The site on the toxin CcdB posed a problem of mixed chemistry. Aromatic and aliphatic side chains lay among acids, small polar groups and exposed backbone, so a binder had to cover the greasy patches without stranding the polar groups beside them. All structures and effects described here came from computation, not from experiment.

Target sequence: MQFDVYSNPIVRARTAFPLVASLQSDLADTGDDRVVAFLAPSDALRQFPGRLMPIVTVNAADYVLLVPSLTNLPARDLKQTIGNIARYRESIVAALDHLFMGV

Starting binder, a helical minibinder of 80 residues: MDWELLKIFLISVLGFLYIIKLIKREAPKVYRKFRREIRREFRKLFRKILKNPKLLNEAFRELAELEAKVLEEVKEHKKQ

Predicted structure:
Amino acid sequence: MQFDVYSNPIVRARTAFPLVASLQSDLADTGDDRVVAFLAPSDALRQFPGRLMPIVTVNAADYVLLVPSLTNLPARDLKQTIGNIARYRESIVAALDHLFMGV
Amino acid sequence: MDWELLKIFLISVLGFLYIIKLIKREAPKVYRKFRREIRREFRKLFRKILKNPKLLNEAFRELAELEAKVLEEVKEHKKQ
Repeated sequence: MQFDVYSNPIVRARTAFPLVASLQSDLADTGDDRVVAFLAPSDALRQFPGRLMPIVTVNAADYVLLVPSLTNLPARDLKQTIGNIARYRESIVAALDHLFMGV
Repeated sequence: MDWELLKIFLISVLGFLYIIKLIKREAPKVYRKFRREIRREFRKLFRKILKNPKLLNEAFRELAELEAKVLEEVKEHKKQ
């Protein structure tokens, strides 16, 4: 589901990025891959806040969503949702617009 | 298909470079420590994809691991 949050399946990156969030629409490709952005603990990039890195809360903990750090993961690795950040849709869409449009 | 996945990979690379630009500004010692490794890893990733496009998923993983490594060093630098 769009904006679902999962544990990061990339073990070596999990300390820096404990979670990933799916940004791919449910109506998009039904293929084997999902476009995700990394979630870093809120204390990791505190001095880099901005339109491109909204702070989101997942299960009472704050994370920085690294919208510029989009990646692709196999869908089979994203099975158990931990939460959902759809309530931040406006901030996330604005970050994507800023990233691609430069505004 | 491979072309769409390649587009997503190129977008991921641009996002990584944006993050590196921020690190260069905010933590220049960390940037200088990793700049040669970053160049080396990008060259390796692009050669790998040119030889075998099926390795794009591996390239995504390796890029993520590199970014994580750099950000952990920023976190450690900040603690000092």

The binder met the target through its first and third helices. Each mutant was made from the incumbent, the best design up to that point, and was compared with it.

Changing leucine 22 to phenylalanine and glutamate 72 to tyrosine was predicted to make the binder less potent than the starting design. Phe22 rested on the target's Phe48, as the leucine had. Tyr72 still touched the target's Thr15 but gave up the glutamate's packing and backbone hydrogen bond at Ala16. A new contact between binder Lys75 and target Ala44 did not rescue the mutant.

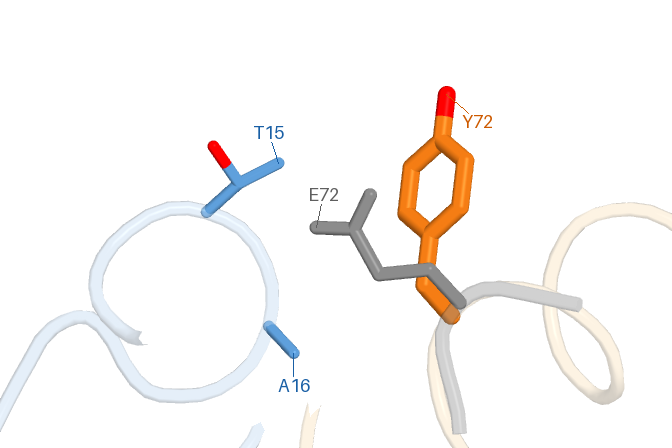
Glutamate 72 to tyrosine beside the target's Thr15 and Ala16, with the old side chain gray, the new one orange and target residues blue. Only one of the repeated predictions is pictured each time, with dashes for its possible hydrogen bonds; the text counts only contacts that most of the models share.

Once phenylalanine 60 to leucine and alanine 68 to leucine were introduced, the design became a weaker binder in the model. Leu60 stayed on the target's Thr71 and Asn72 and added a backbone hydrogen bond to Thr71. Leu68 kept the target's Phe17 but traded Ala13 for Phe38. Despite some gains elsewhere, binder Glu65 left the target's Ile10 and Arg12, and binder Glu67 slipped off Phe17, suggesting that the third helix had shifted.

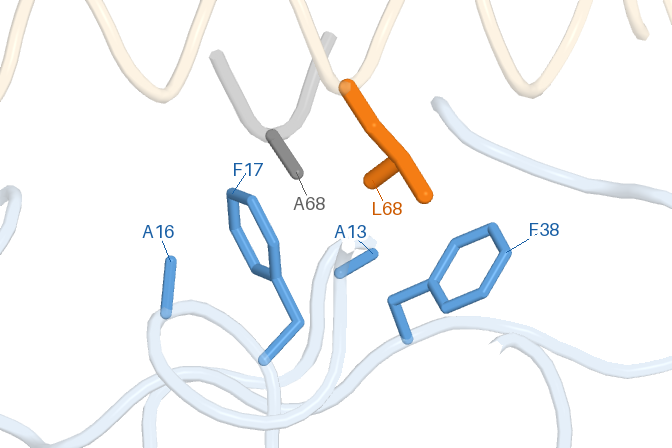
Alanine 68 to leucine, with the target's Ala13, Ala16, Phe17 and Phe38.

Predicted affinity after alanine 68 to phenylalanine and valine 74 to threonine was sharply reduced. The mutant had no reliable bound arrangement. Ala68 had fitted against the target's Ala13 and Phe17, whereas Val74 had made no lasting contact. Crowding by the new ring was a plausible cause, though untested on its own.

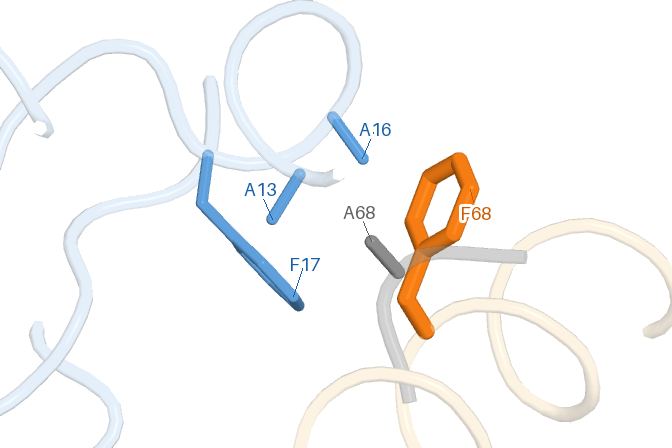
Alanine 68 to phenylalanine, with the target's Ala13, Ala16 and Phe17.

Serine 12 to asparagine, together with phenylalanine 60 to methionine, was expected to leave the binder far less potent. The model could not place it with confidence. Ser12 had hydrogen-bonded to the backbone of the target's Leu70, and Phe60 had covered Thr71 and Asn72. Either a longer polar group or the loss of a rigid ring could have spoiled the fit.

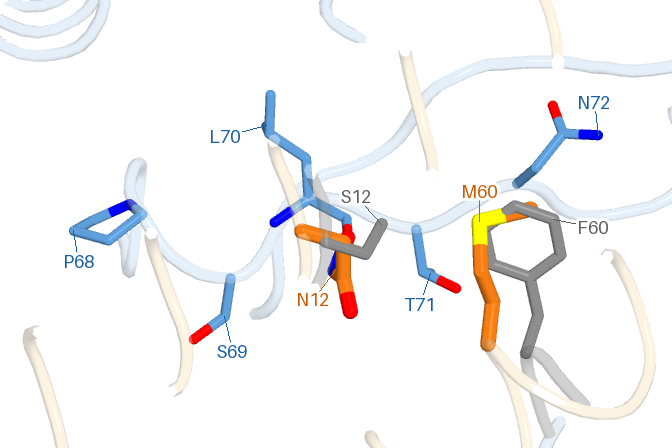
Serine 12 to asparagine and phenylalanine 60 to methionine, with the target's Pro68 through Asn72.

With isoleucine 23 to leucine and glutamate 72 to histidine, the design became a much weaker predicted binder. Ile23 had leaned on the target's Phe48, and Glu72 on Thr15 and Ala16, but neither replacement held a steady contact. Leucine differs from isoleucine only in its branching, so shape may have mattered at position 23, although the two changes were not separated.

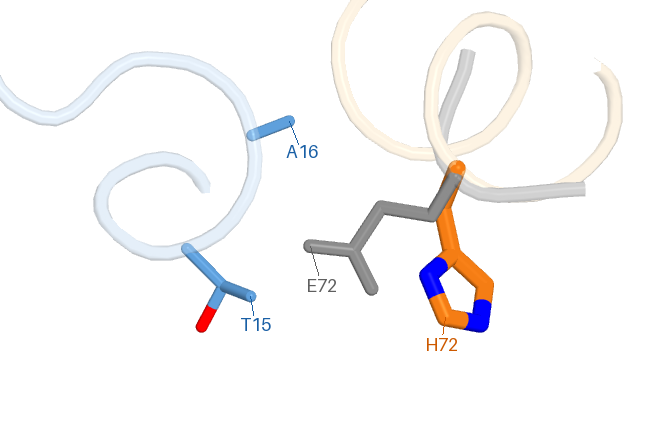
Glutamate 72 to histidine, with the target's Thr15 and Ala16.

Computed affinity after phenylalanine 60 to alanine fell steeply. This change alone left no credible docked structure. A methyl group presumably could not replace the surface that the ring had laid over the target's Thr71 and Asn72, where the intermediate-sized leucine had at least stayed in touch.

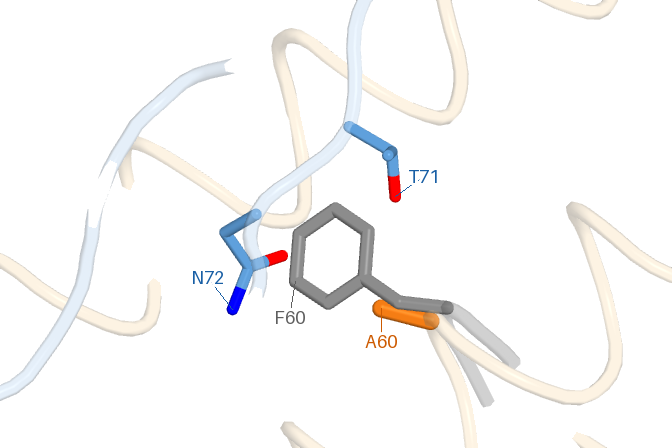
Phenylalanine 60 to alanine, with the target's Thr71 and Asn72.

Leucine 5 to lysine and lysine 78 to glutamate were predicted to render the binder more potent. Leu5 had packed against the target's Asn72, while Lys5 formed a salt bridge with Asp33. Position 78 exchanged a hydrogen bond to the backbone of the target's Asp43 for bonds to the backbone of Arg46 and Gln47, plus packing on Gln47. Binder Lys75 also paired with Asp43. Better charge matching probably helped, and both changes were carried forward.

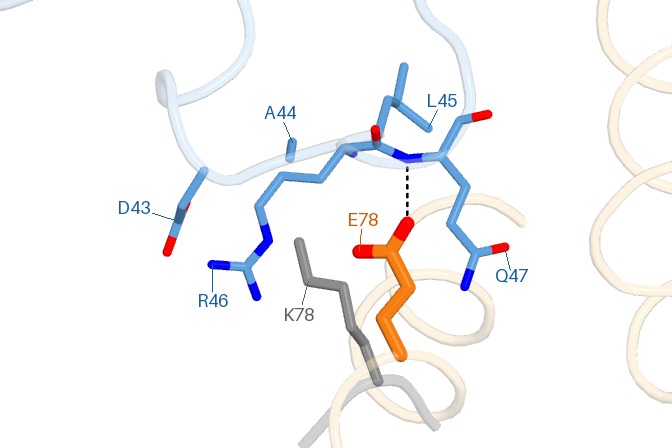
Lysine 78 to glutamate, with the target's Asp43 through Gln47.

Once arginine 61 to lysine and glutamate 78 to methionine were made, modelled binding was neither tighter nor weaker. Lys61 only grazed the target's Ile10, on which the arginine had rested. Met78 still packed against the target's Gln47 but lacked the backbone hydrogen bonds, and binder Lys75 lost its salt bridge. These interactions apparently mattered little in sum, and the incumbent stayed.

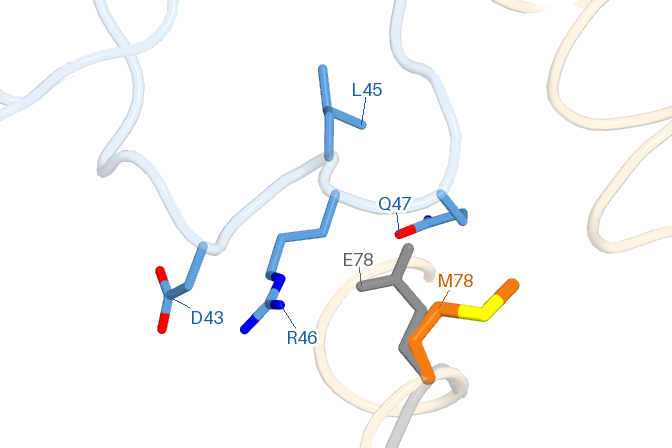
Glutamate 78 to methionine, with the target's Asp43, Leu45, Arg46 and Gln47.

Predicted affinity after glutamate 67 to aspartate was reduced. Both acids packed against the target's Phe17 and hydrogen-bonded to Ser69, so the contacts did not explain the drop. The shorter side chain may have reached its partners less comfortably, and aspartate is also less suited to a helix.

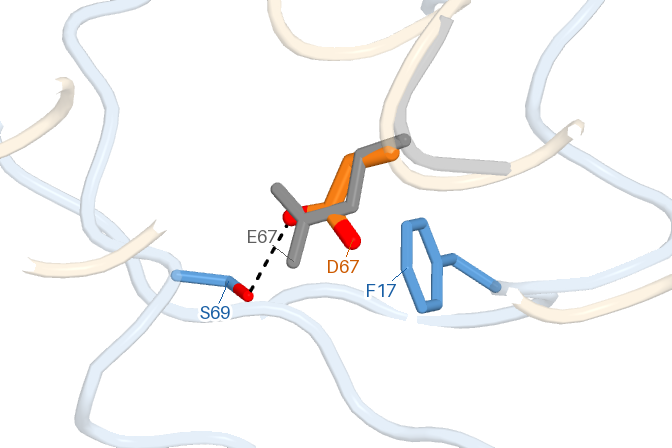
Glutamate 67 to aspartate, with the target's Phe17 and Ser69.

Arginine 61 to glycine, combined with alanine 68 to leucine, made the binder far less potent in the calculations. No dependable complex emerged. Glycine removed the side chain that had touched the target's Ile10 and may have loosened the helix, while leucine again added bulk beside Ala13 and Phe17.

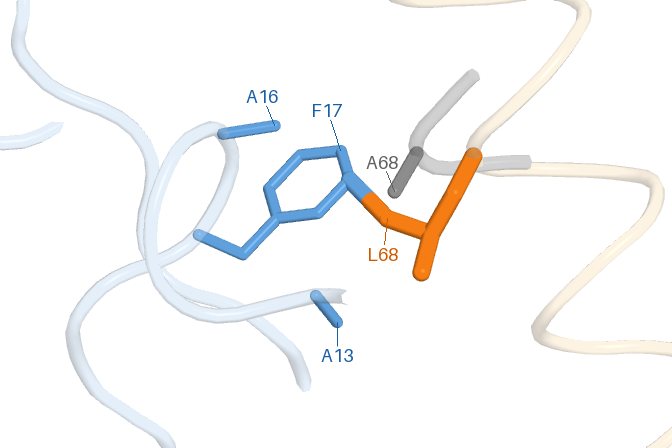
Alanine 68 to leucine, with the target's Ala13, Ala16 and Phe17.

After tyrosine 18 to phenylalanine and glutamate 72 to lysine, the design was expected to bind about as tightly as the incumbent, which was retained. Phe18 kept the tyrosine's packing on the target's Leu52 and Pro68, so the hydroxyl seemed dispensable. Lys72 let go of the target's Ala16, and binder Glu78 lost its bond to the Gln47 backbone. Losing the Glu72 contacts was therefore unlikely to explain fully the earlier tyrosine and histidine results.

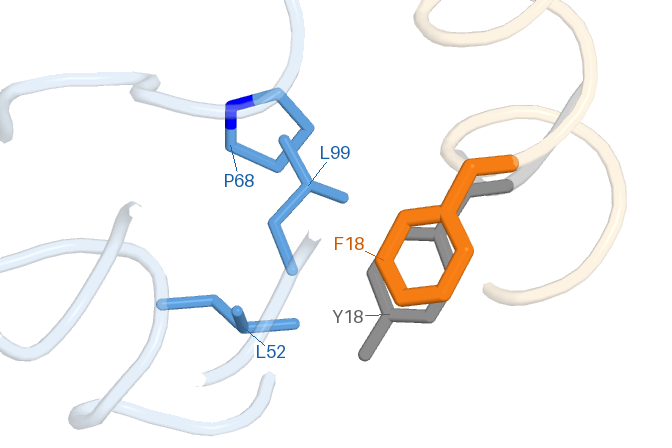
Tyrosine 18 to phenylalanine, with the target's Leu52, Pro68 and Leu99.

Modelled affinity after glutamate 4 to arginine and leucine 71 to methionine improved. Glu4 had had no stable partner, but Arg4 hydrogen-bonded to the target's Gln24 and packed against Thr30. Met71 lay on the target's Phe17 and Leu45 like the leucine, perhaps adapting better with its unbranched chain. The credit could not be divided, and both changes entered the incumbent.

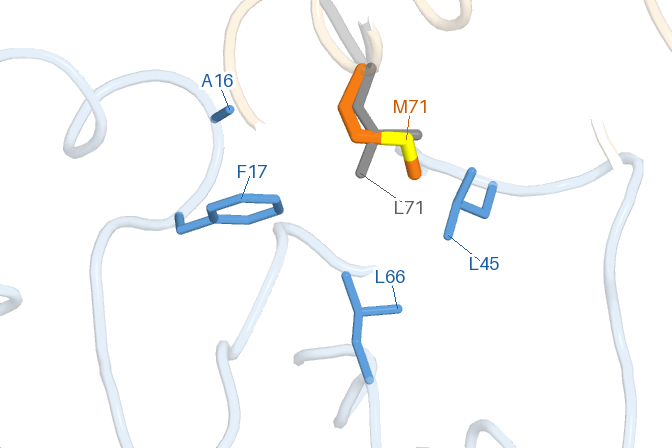
Leucine 71 to methionine, with the target's Ala16, Phe17, Leu45 and Leu66.

Phenylalanine 16 to isoleucine and valine 74 to isoleucine were predicted to make the binder much less potent. Position 16 only brushed the target's Pro68 with either side chain. Val74 by then touched the target's Phe48, and Ile74 reached Leu45 as well. Binder Asn57 gained contacts, while binder Arg4 lost the target's Gln24 and binder Glu72 lost Thr15. These exchanges did not readily account for so large a fall.

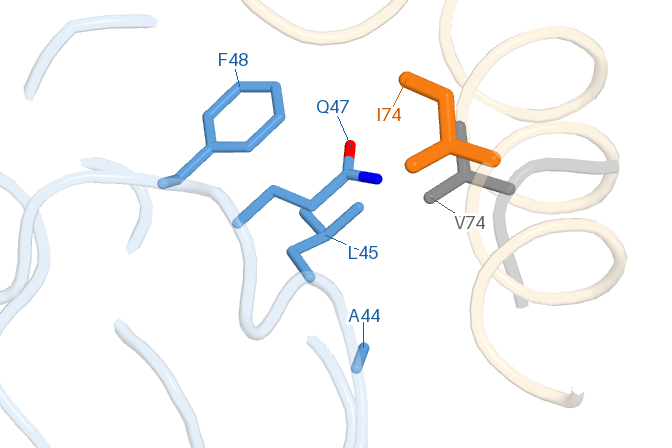
Valine 74 to isoleucine, with the target's Ala44, Leu45, Gln47 and Phe48.

With histidine 77 to lysine and glutamate 78 to alanine in place, predicted binding was essentially the same, and neither change was adopted. Position 77 had no regular partner before or after. Ala78 gave up the glutamate's packing and backbone bonds along the target's Leu45 to Gln47, keeping only a faint touch on Gln47, and binder Lys75 again parted from the target's Asp43. As with methionine, position 78 appeared tolerant.

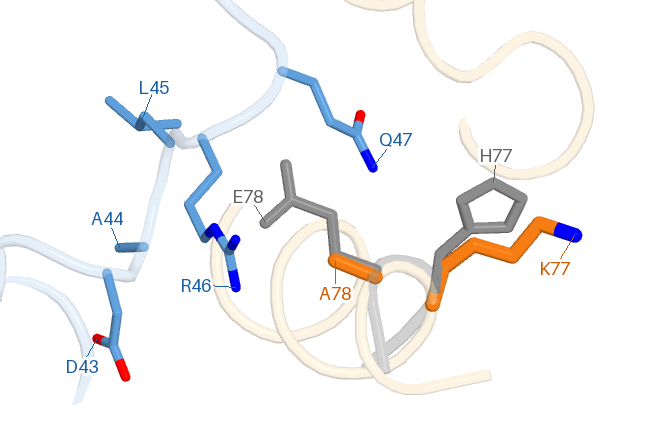
Glutamate 78 to alanine and histidine 77 to lysine, with the target's Asp43 through Gln47.

Computed affinity after glycine 15 to asparagine and alanine 64 to methionine was greatly reduced. The binder found no trustworthy position on the target. Gly15 had just reached the target's Pro68, and Ala64 had sat against Phe38. Both small residues faced the target, so enlarging either could have held the helices away from it.

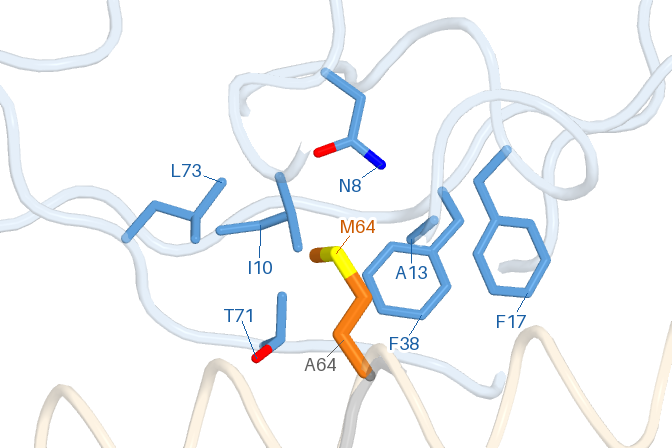
Alanine 64 to methionine, with target residues including Ile10, Phe17, Phe38 and Thr71.

Lysine 5 to phenylalanine and alanine 27 to leucine were expected to render the binder far less potent. Phe5 lay against the target's Asp33, where the lysine had formed a salt bridge. Leu27, in a binder loop, went beyond the alanine's slight contact with the target's Gln47 to pack on both Gln47 and Phe48. Binder Ile19 gained the target's Met53, and binder Glu65 lost Ile10. Covering a carboxylate with a nonpolar ring was a likely cost.

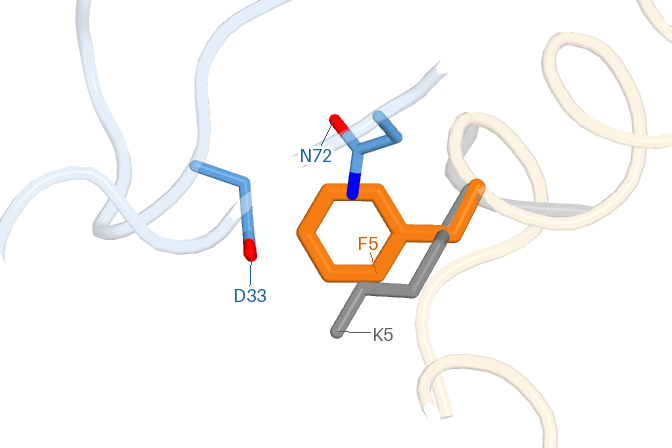
Lysine 5 to phenylalanine, with the target's Asp33 and Asn72.

Once glutamate 26 to phenylalanine and glutamate 67 to aspartate were introduced, the design became a far weaker binder in the model. Its placement was too uncertain to read new contacts. Glu26 had packed on the target's Phe48, and Glu67 had engaged Phe17 and Ser69. Aspartate alone had done less harm in an earlier incumbent, so the new ring probably added to the damage.

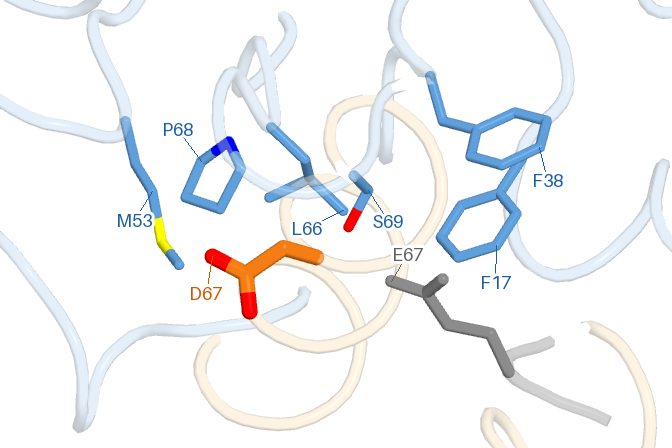
Glutamate 67 to aspartate, with the mutant laid onto the earlier design's pose near the target's Phe17, Phe38 and Ser69.

Predicted affinity after lysine 75 to methionine improved. The salt bridge to the target's Asp43 gave way to packing on Ala16 and Ala44. Binder Leu22 also reached the target's Met53, while binder Arg4 lost its bond to Gln24. Covering nonpolar surface was apparently worth more here than an ion pair that earlier mutants had shed without penalty. The change was kept.

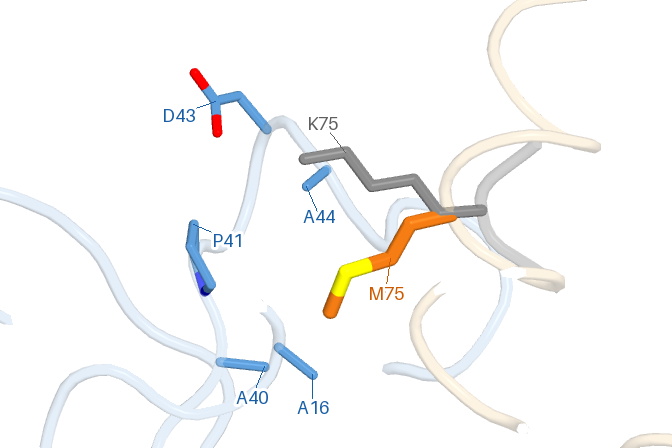
Lysine 75 to methionine, with the target's Ala16, Ala40, Pro41, Asp43 and Ala44.

That mutant was the best design overall, with a confidently modelled interface and predicted binding far better than at the start. It carried Arg4, Lys5, Met71, Met75 and Glu78.

Final binder: MDWRKLKIFLISVLGFLYIIKLIKREAPKVYRKFRREIRREFRKLFRKILKNPKLLNEAFRELAELEAKVMEEVMEHEKQ

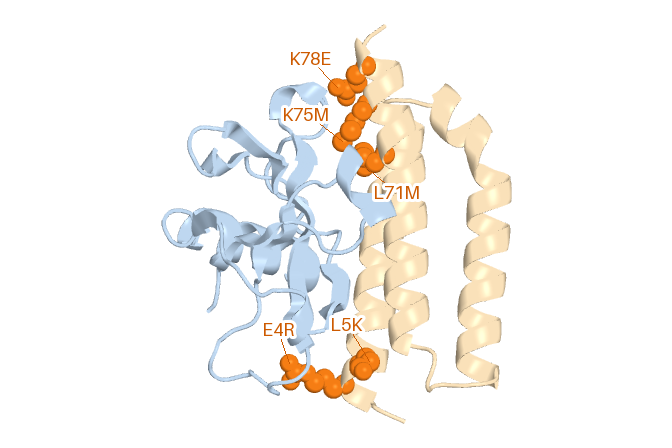
The final complex, with the target pale blue, the binder pale orange and the side chains that differ from the start as orange spheres.

On the binder's third helix, the predictions favored a large ring at position 60 against the target's Asn72, a full-length glutamate at 67 beside Phe17 and Ser69, and methionine at 75 over Ala16 and Ala44. Each was supported by a single change. Paired changes also pointed to alanines at binder positions 64 and 68, against the target's Phe38, Ala13 and Phe17, and to methionine at 71 on Phe17 and Leu45.

On the first helix, the models favored lysine at position 5 opposite the target's Asp33, and retained Ser12 at the backbone of Leu70. Nonpolar binder side chains carried the rest, with Ile8 on the target's Val35, Ile11 on Phe100, an aromatic ring at 18 on Leu52 and Pro68, and Leu22 and Ile23 on Phe48. Arg4 came with a predicted gain but had no steady contact in the final model, and binder positions 61, 72, 77 and 78 each tolerated some substitution.

The predictions argued against stripping the ring from binder position 60 or shortening the acid at 67. Less directly, they argued against a ring facing the target's Asp33 and against added bulk at binder positions 15, 64 and 68, where the helices seemed to need a close approach.